Interviewer: The target is a Gfo/Idh/MocA-like oxidoreductase N-terminal domain-containing protein from flowering plants (Mesangiospermae), possibly just one domain of it.

Target sequence: MADETKVRFGIVGCAQISIKLCKALSKAPNATLIAIGSRSLEKATAFATEQGLLEVVRVYGSYEAVLEDDEVDAVYIPLPTALHATWAVKAAKRGKHVLLEKPVAMNVAELDRILEACEVNGVQFMDGTMWVHHPRTKKMKEALSDEQRFGQLKW

Starting 90-residue minibinder: HRSARRRAIERQVRLSFAVLGLAEIFEDDEPLSDDRLRRAVDELVEAVRETGDDGFPDRVADAVYDIYAGENEDDARRFVELFDERLAAQ

The predicted pose of the binder on its target:
């Protein structure tokens, strides 16, 4: 029962911090890595090979392909900060929960856009600074007008 | 529709994010400040409480240590000690 609820992660970008994420995912109690993407299939393949993951993860030559993988539940996005809003919004629109590399955004306007996209699409969001700008209670209050559209938001 | 699985995943996501987000906090060259340690501990405690109760807190503490002690053993130990204290303090 508990093992069937593991969160299946995709990594959007083969950065140095992605190595730490792969190691963490190998030991995390309720998460597993299933997909890795880079702008280059060759780089994503090399990364997966170096991490001993080539036989167990899906390797993609684009970020979009990770987001389009229906088996991916959540994504980690270790891209440059200027790209965070673009890819977090795209991930949220595909129903993926979003974990961003710090810093979360270039400015408050980009952060608000990420938070709105996650709220509207019913997905969770966290960044590496652990500064949550919309705590669970505040997020639920802000979703009141959307609750009728998404049905019941009990977690 | 995927609603049931989606809700089950939603119960687990905050915990997985809190555990994995620590990868950016435990850095091999910089000790954690007390403020950052407390914030990260509080987030993990909240995530564990939301997920449910199956002896899960002990597994989470063991996993955090196993994952992150290689980056900075002293900080991983400080983290787990404070995590255990905050869970007990209710």
């Amino acid at each position: 029962m508990a093992d069937e609820t593991k969160v299946r992660f995709g990594i959007v970008g083969c950065a140095q911090i992605s190595i730490k994420l792969c190691k963490a995912l190998s030991k995390a109690p309720n998460a597993t890595l299933i997909a890795i993407g880079s702008r280059s299939l060759e780089k994503a393949t090399a990364f997966a090979t170096e991490q001993g993951l080539l036989e167990v993860v899906r390797v993609y030559g684009s970020y979009e392909a990770v987001l389009e993988d229906d088996e991916v539940d959540a994504v980690y996005i270790p891209l440059p900060t200027a790209l965070h809003a673009t890819w977090a919004v795209k991930a949220a629109k595909r129903g993926k929960h979003v974990l961003l590399e710090k810093p979360v955004a270039m400015n408050v306007a980009e952060l608000d856009r990420i938070l709105e996209a996650c709220e509207v699409n019913g997905v969770q969001f966290m960044d590496g600074t652990m500064w949550v700008h919309h705590p669970r209670t505040k997020k639920m209050k802000e979703a009141l007008s959307d609750e009728q559209r998404f049905g019941q938001l009990k977690w | 529709h995927r609603s049931a699985r989606r809700r089950a995943i939603e119960r687990q996501v905050r915990l997985s994010f809190a555990v994995l987000g620590l990868a950016e906090i435990f850095e091999d060259d910089e000790p954690l400040s007390d403020d950052r340690l407390r914030r990260a501990v509080d987030e993990l405690v909240e995530a564990v409480r939301e997920t449910g109760d199956d002896g899960f807190p002990d597994r989470v503490a063991d996993a955090v240590y196993d994952i992150y002690a290689g980056e900075n053993e002293d900080d991983a130990r400080r983290f787990v000690e404070l995590f255990d204290e905050r869970l007990a303090a209710q």

How does the binder sit?

Designer: All the structures and outcomes here are computed, not measured, and real binding may differ. The binder's first helix lies across the target's strands. Its Val13, Ser16, Phe17 and Leu20 meet a largely hydrophobic surface that includes target Val7, Phe9, Leu21, Leu99 and Met126. At one end, binder Arg5 forms a salt bridge with target Asp73; at the other, binder Glu24 hydrogen-bonds to target Tyr76. The second helix touches target Met130, and the third reaches target Lys27 and Pro29.

Interviewer: Does the variant with Arg11 to Ala and Ser16 to Asn show enhanced affinity over the start?

Designer: No, predicted affinity is diminished. Binder position 11 has no steady contact either way. Asn16 stays against target Phe9 and adds a hydrogen bond to the target's Asn30 backbone, but the binder shifts, and its Gln12 loses a backbone hydrogen bond to that residue.

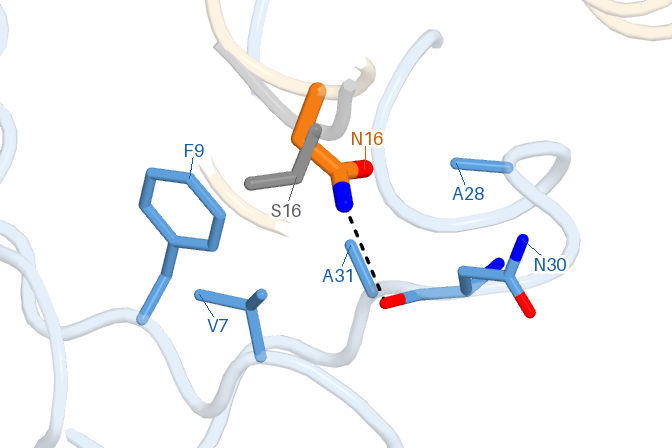
Ser16 to Asn, with the old side chain gray, the new one orange, and target residues including Phe9 and Asn30 blue. Only one of the repeated predictions is pictured each time, with dashes for its possible hydrogen bonds; only those that persist from model to model count as bonds in the text.

Interviewer: Does Arg6 to Gln with Ile25 to Arg raise, lower or preserve binding?

Designer: It preserves predicted binding, and neither mutation is kept. Binder position 6 gives up a faint touch on target Asn121 and Gly122, while binder Arg25 hydrogen-bonds to the backbone of target Gly128, with no evident net benefit.

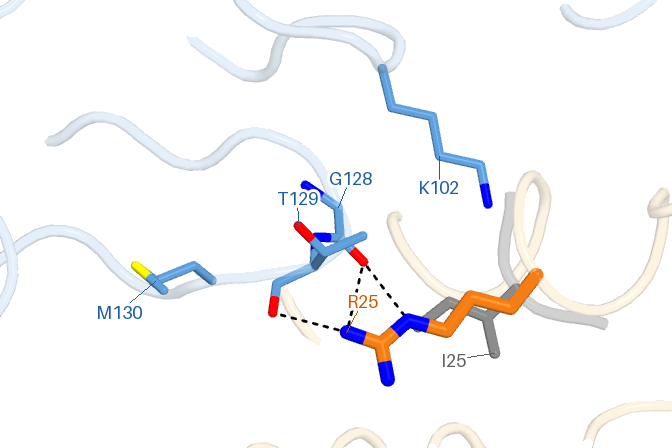
Ile25 to Arg beside target Lys102, Gly128 and Met130.

Interviewer: Should Leu20 to His go into affinity maturation?

Designer: No, it is predicted to undermine binding severely. Binder Leu20 nestles among target Phe9, Leu21, Ala24 and Leu25, and with histidine the binder cannot be placed reliably. A polar ring probably suits that oily patch poorly.

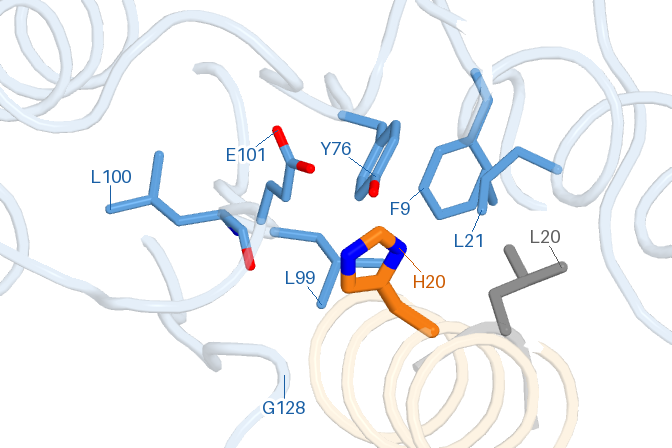
Leu20 to His, overlaid on the earlier pose, near target Phe9, Leu21 and Leu99.

Interviewer: Is Leu20 to His with Glu24 to Ala better, worse or the same as the best design so far?

Designer: Far worse in the prediction, again without a dependable placement. Removing the binder glutamate, which hydrogen-bonds to target Tyr76 and Lys102, does not rescue the histidine.

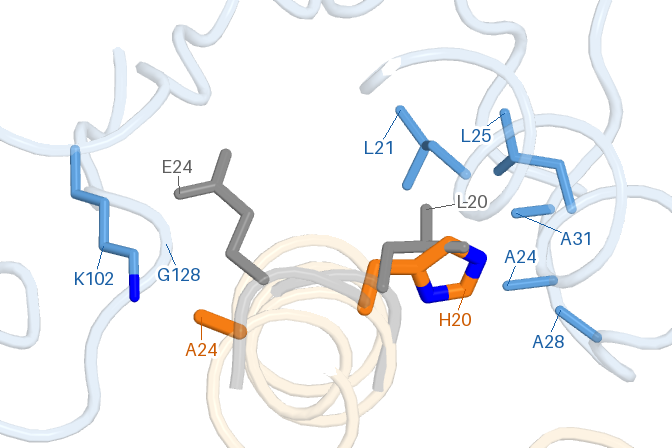
Leu20 to His and Glu24 to Ala, with target Leu21, Leu25 and Lys102.

Interviewer: What consequence does Asp29 to Tyr have?

Designer: Modelled binding becomes stronger, so it is carried forward. Neither side chain at this binder loop position steadily touches the target. Elsewhere, binder Arg14 now meets target Val132 and binder Leu22 meets target Met130. The effect may be indirect; local contacts don't explain it.

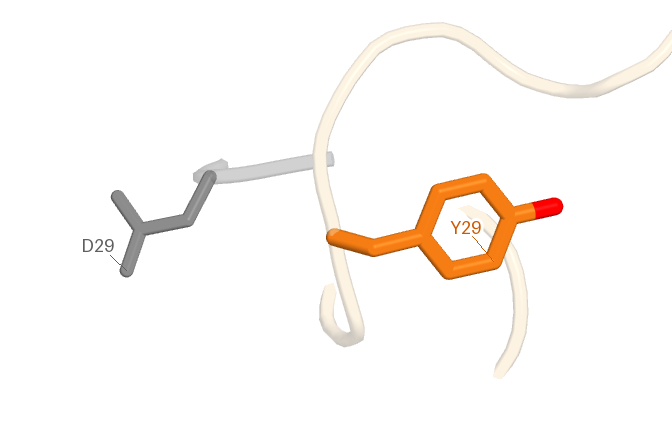
Asp29 to Tyr, with the old binder overlaid on the new pose and no target residue close enough to draw.

Interviewer: I'm thinking about Gln12 to His. Worth it?

Designer: Not for binding; no change is expected, so Gln12 stays. Histidine keeps the backbone hydrogen bond to target Asn30 but trades the side-chain bond for contact with target Thr5, perhaps an even exchange.

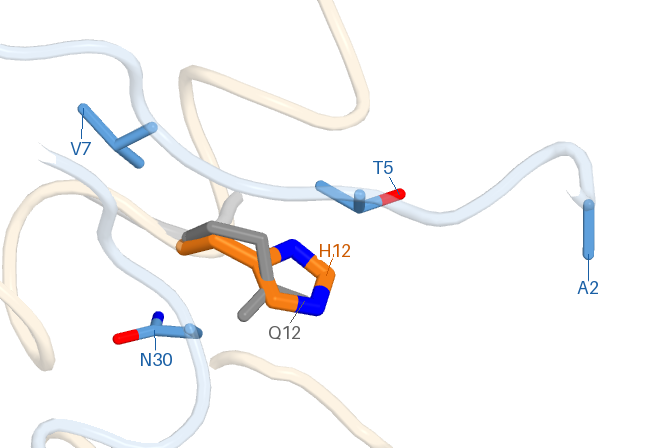
Gln12 to His beside target Thr5, Val7 and Asn30.

Interviewer: Does Val13 to Ala enhance affinity over the best design so far?

Designer: No, computed affinity is greatly diminished. The valine rests against target Val7, His97 and Gln124, whereas alanine reaches only His97. Losing the branched side chain probably leaves a gap over the strands.

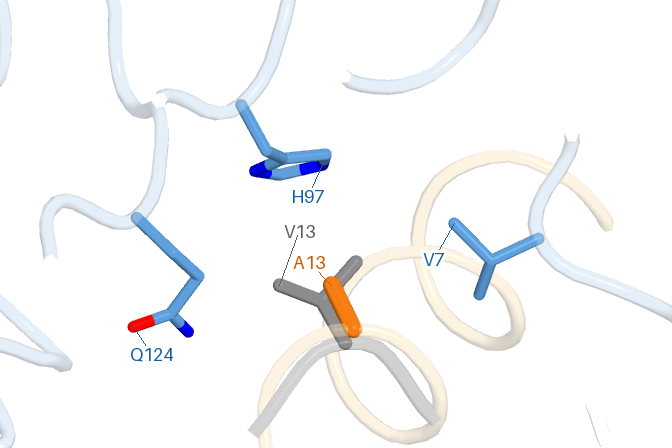
Val13 to Ala beside target Val7, His97 and Gln124.

Interviewer: Does Arg6 to Lys with Ser16 to Glu raise, lower or preserve binding?

Designer: It lowers predicted binding sharply. Binder position 6 loses a hydrogen bond to the target's Gly122 backbone. Binder Glu16 touches target Val7 and Asn30 but leaves Phe9, and the binder moves. Burying a charge there may be costly, though the mutations aren't separated.

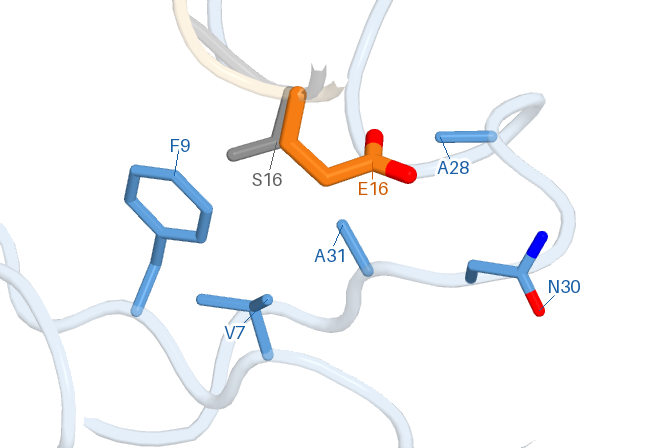
Ser16 to Glu beside target Val7, Phe9 and Asn30.

Interviewer: Should Phe17 to Leu with Glu24 to Met go forward?

Designer: Yes, the pair is predicted to boost binding, and both are kept. Binder Leu17 retains the ring's contacts with target Phe9, Leu99 and Met126. Binder Met24 gives up glutamate's side-chain hydrogen bonds and lies against target Tyr76, Leu99, Leu100 and Glu101. That adds hydrophobic contact and removes a negative charge beside another, a plausible benefit, but neither mutation can be credited alone.

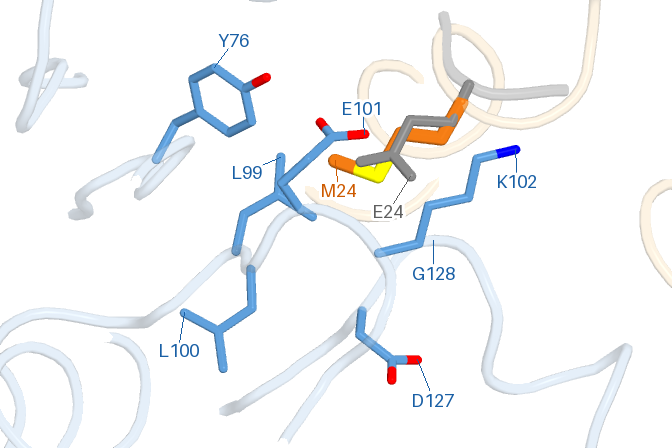
Glu24 to Met among target Tyr76, Leu99, Leu100 and Glu101.

Interviewer: Is Leu17 to Trp better, worse or the same?

Designer: Much worse, as modelled. Tryptophan keeps target Leu99 and Met126 but loses Phe9 and Gln124. The binder shifts, and its Met24 comes off target Leu99, suggesting the double ring is too bulky.

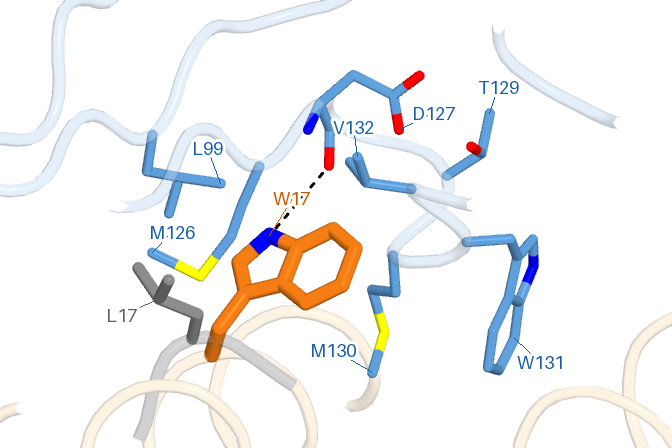
Leu17 to Trp near target Leu99, Met126 and Trp131.

Interviewer: What do Arg2 to Val and Leu17 to Val do together?

Designer: Predicted binding becomes much weaker. Binder position 2 loses its hydrogen bond to the target's Arg94 backbone. The pose changes, and binder Val17 holds only target Met126. Valine may be too short here, though either loss could matter.

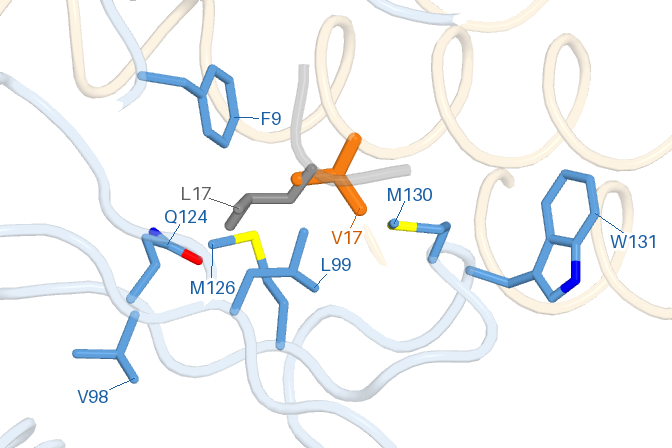
Leu17 to Val near target Phe9, Leu99 and Met126.

Interviewer: How about Leu17 to Ala? Worth it?

Designer: Probably not; binding is predicted to fall steeply. Alanine also reaches only target Met126, and the displaced binder loses contacts with target Lys20 and Tyr76. This single mutation suggests that position 17 needs enough length to seat the helix.

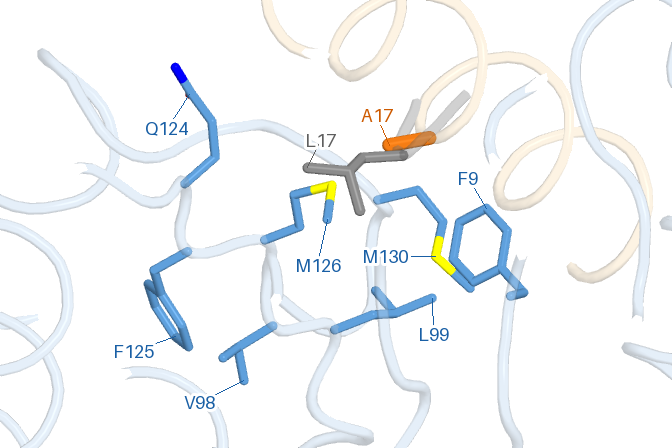
Leu17 to Ala near target Phe9, Leu99 and Met126.

Interviewer: Does Gln12 to His with Phe56 to Met show enhanced affinity?

Designer: Yes, predicted affinity is enhanced, and both join the best design so far. Binder His12 again meets target Thr5 and keeps its backbone bond to target Asn30. On the binder's third helix, Phe56 touches target Pro29 and Asn30, while methionine touches only Pro29. Histidine alone is neutral in the earlier design, which hints at Met56 or the combination, but the background differs and the contacts offer no clear reason.

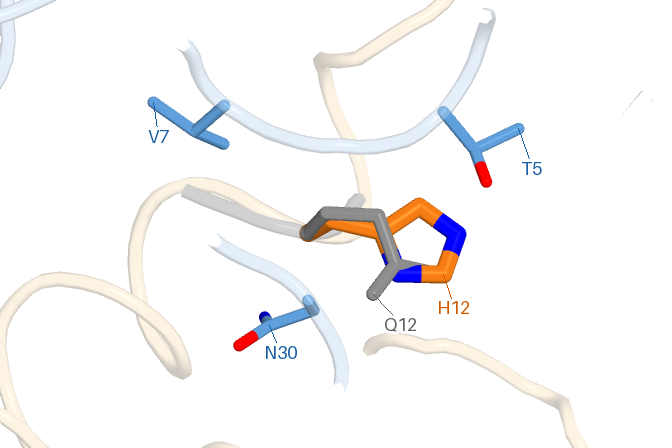
Gln12 to His beside target Thr5, Val7 and Asn30.

Interviewer: Does Ser16 to Gln with Glu27 to Asp raise, lower or preserve binding?

Designer: It lowers computed binding greatly. Binder Gln16 reaches further, to target Pro29, Asn30 and Ala31, while binder His12 and Leu15 lose hold of target Asn30. In the binder's loop, the shorter Asp27 loses the salt bridge to target Lys102. Crowding and the lost charge pair could both contribute.

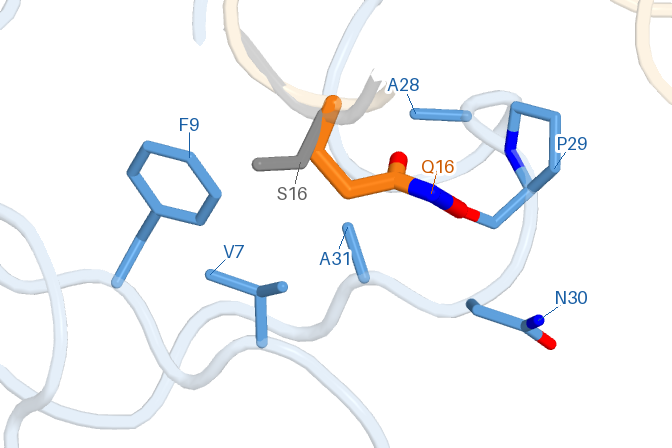
Ser16 to Gln among target Phe9, Pro29, Asn30 and Ala31.

Interviewer: Should Ser16 to Thr with Asp66 to Glu go into affinity maturation?

Designer: No, the pair is expected to undermine binding. Either acid at binder position 66 forms a salt bridge with target Lys27. Binder Thr16 adds contact with target Ala31 and a hydrogen bond to the target's Asn30 backbone, but the binder shifts and its Leu15 leaves Asn30. Even an extra methyl group may crowd this spot.

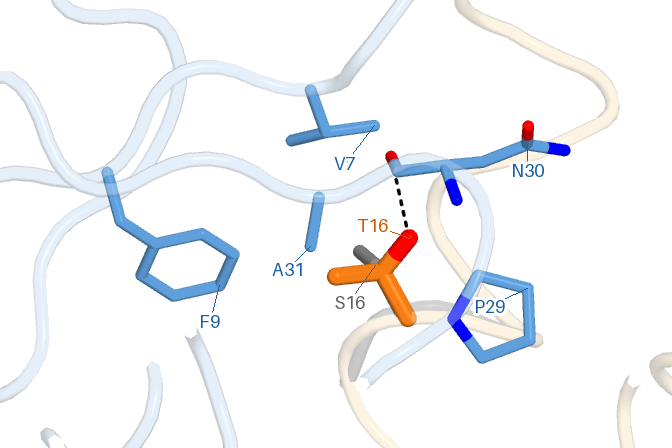
Ser16 to Thr, with the old binder overlaid on the new pose, near target Phe9, Asn30 and Ala31.

Interviewer: Is Ser16 to Thr with Ile25 to Leu better, worse or the same?

Designer: Worse, by prediction. Threonine makes the same added contacts, and binder position 25 loses its glancing touch on target Gly128. Threonine is common to both setbacks, which makes it a suspect without isolating it.

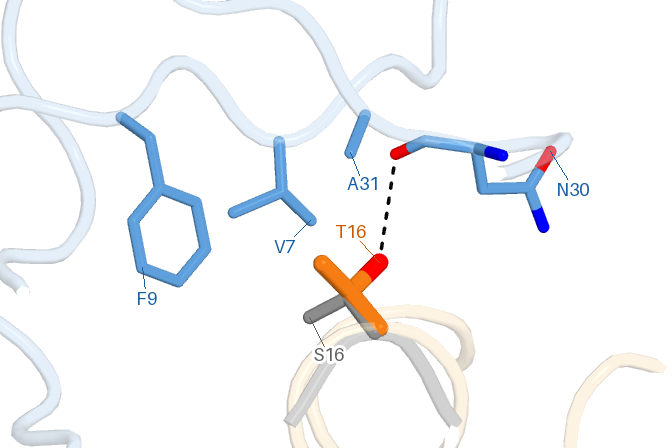
Ser16 to Thr beside target Val7, Phe9, Asn30 and Ala31.

Interviewer: What follows from His12 to Phe with Arg14 to Leu?

Designer: Modelled binding becomes far weaker, and the binder's placement is uncertain. Its His12 sits by target Thr5 and Asn30, while its Arg14 only grazes target Gln124 and Val132. These partly polar edges may disfavor hydrophobic replacements, but there are no trustworthy new contacts to judge from.

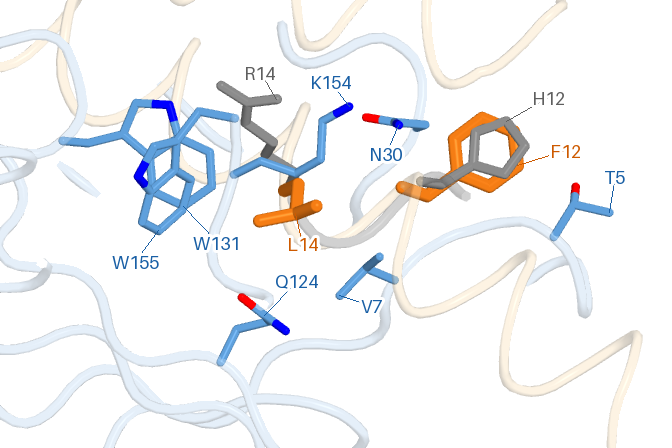
His12 to Phe and Arg14 to Leu, with target Thr5, Asn30, Gln124 and Trp131.

Interviewer: Is Leu22 to Ile with Ile25 to Leu worth it?

Designer: Probably not; binding is predicted to fall. Binder position 22 meets target Met130 either way, and binder Leu25 only brushes target Gly128 and Met130. The contacts don't account for the drop.

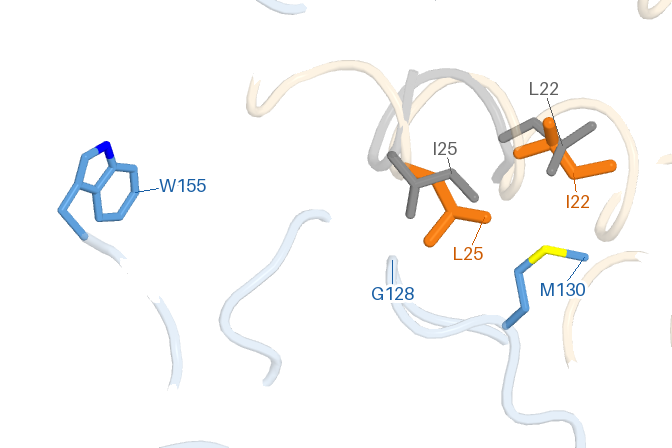
Leu22 to Ile and Ile25 to Leu near target Gly128, Met130 and Trp155.

Interviewer: Which design comes out best overall?

Designer: The one combining Gln12 to His, Phe17 to Leu, Glu24 to Met, Asp29 to Tyr and Phe56 to Met. It is predicted to bind far better than the start, with a confidently modelled interface.

Its sequence: HRSARRRAIERHVRLSLAVLGLAMIFEDYEPLSDDRLRRAVDELVEAVRETGDDGMPDRVADAVYDIYAGENEDDARRFVELFDERLAAQ

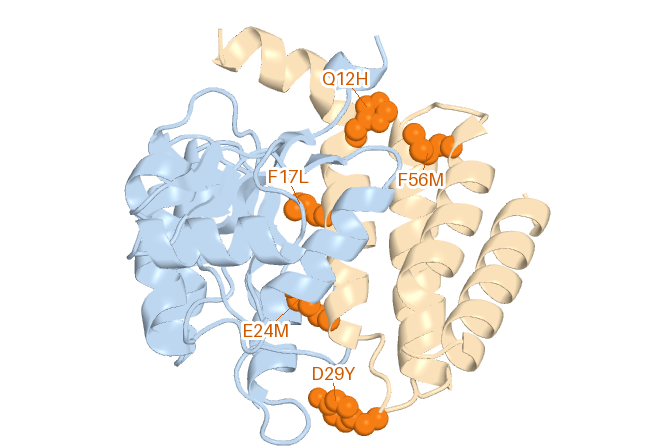
The whole final complex, with the target pale blue, the binder pale orange, and side chains that differ from the start as orange spheres.

Interviewer: So what does this target want from a binder?

Designer: The predictions favor a helix with well-fitted hydrophobic side chains. Binder Val13 covers target His97 and Gln124, binder Leu17 reaches target Phe9 and Met126, and binder Leu20 fills the patch around target Leu21 and Leu25. Binder Met24, favored together with Leu17, extends that face to target Tyr76 and Leu99. Around it, the favored binder has His12, Tyr29 and Met56, and its Arg5, Glu27 and Asp66 form salt bridges with target Asp73, Lys102 and Lys27, respectively.

On the binder, the predictions argue against alanine at 13, histidine at 20, and either a very small side chain or tryptophan at 17. They also favor keeping the small serine at 16, against target Val7 and Phe9. Every variant with something larger there fares worse, even when it adds a hydrogen bond, although each also carries another mutation.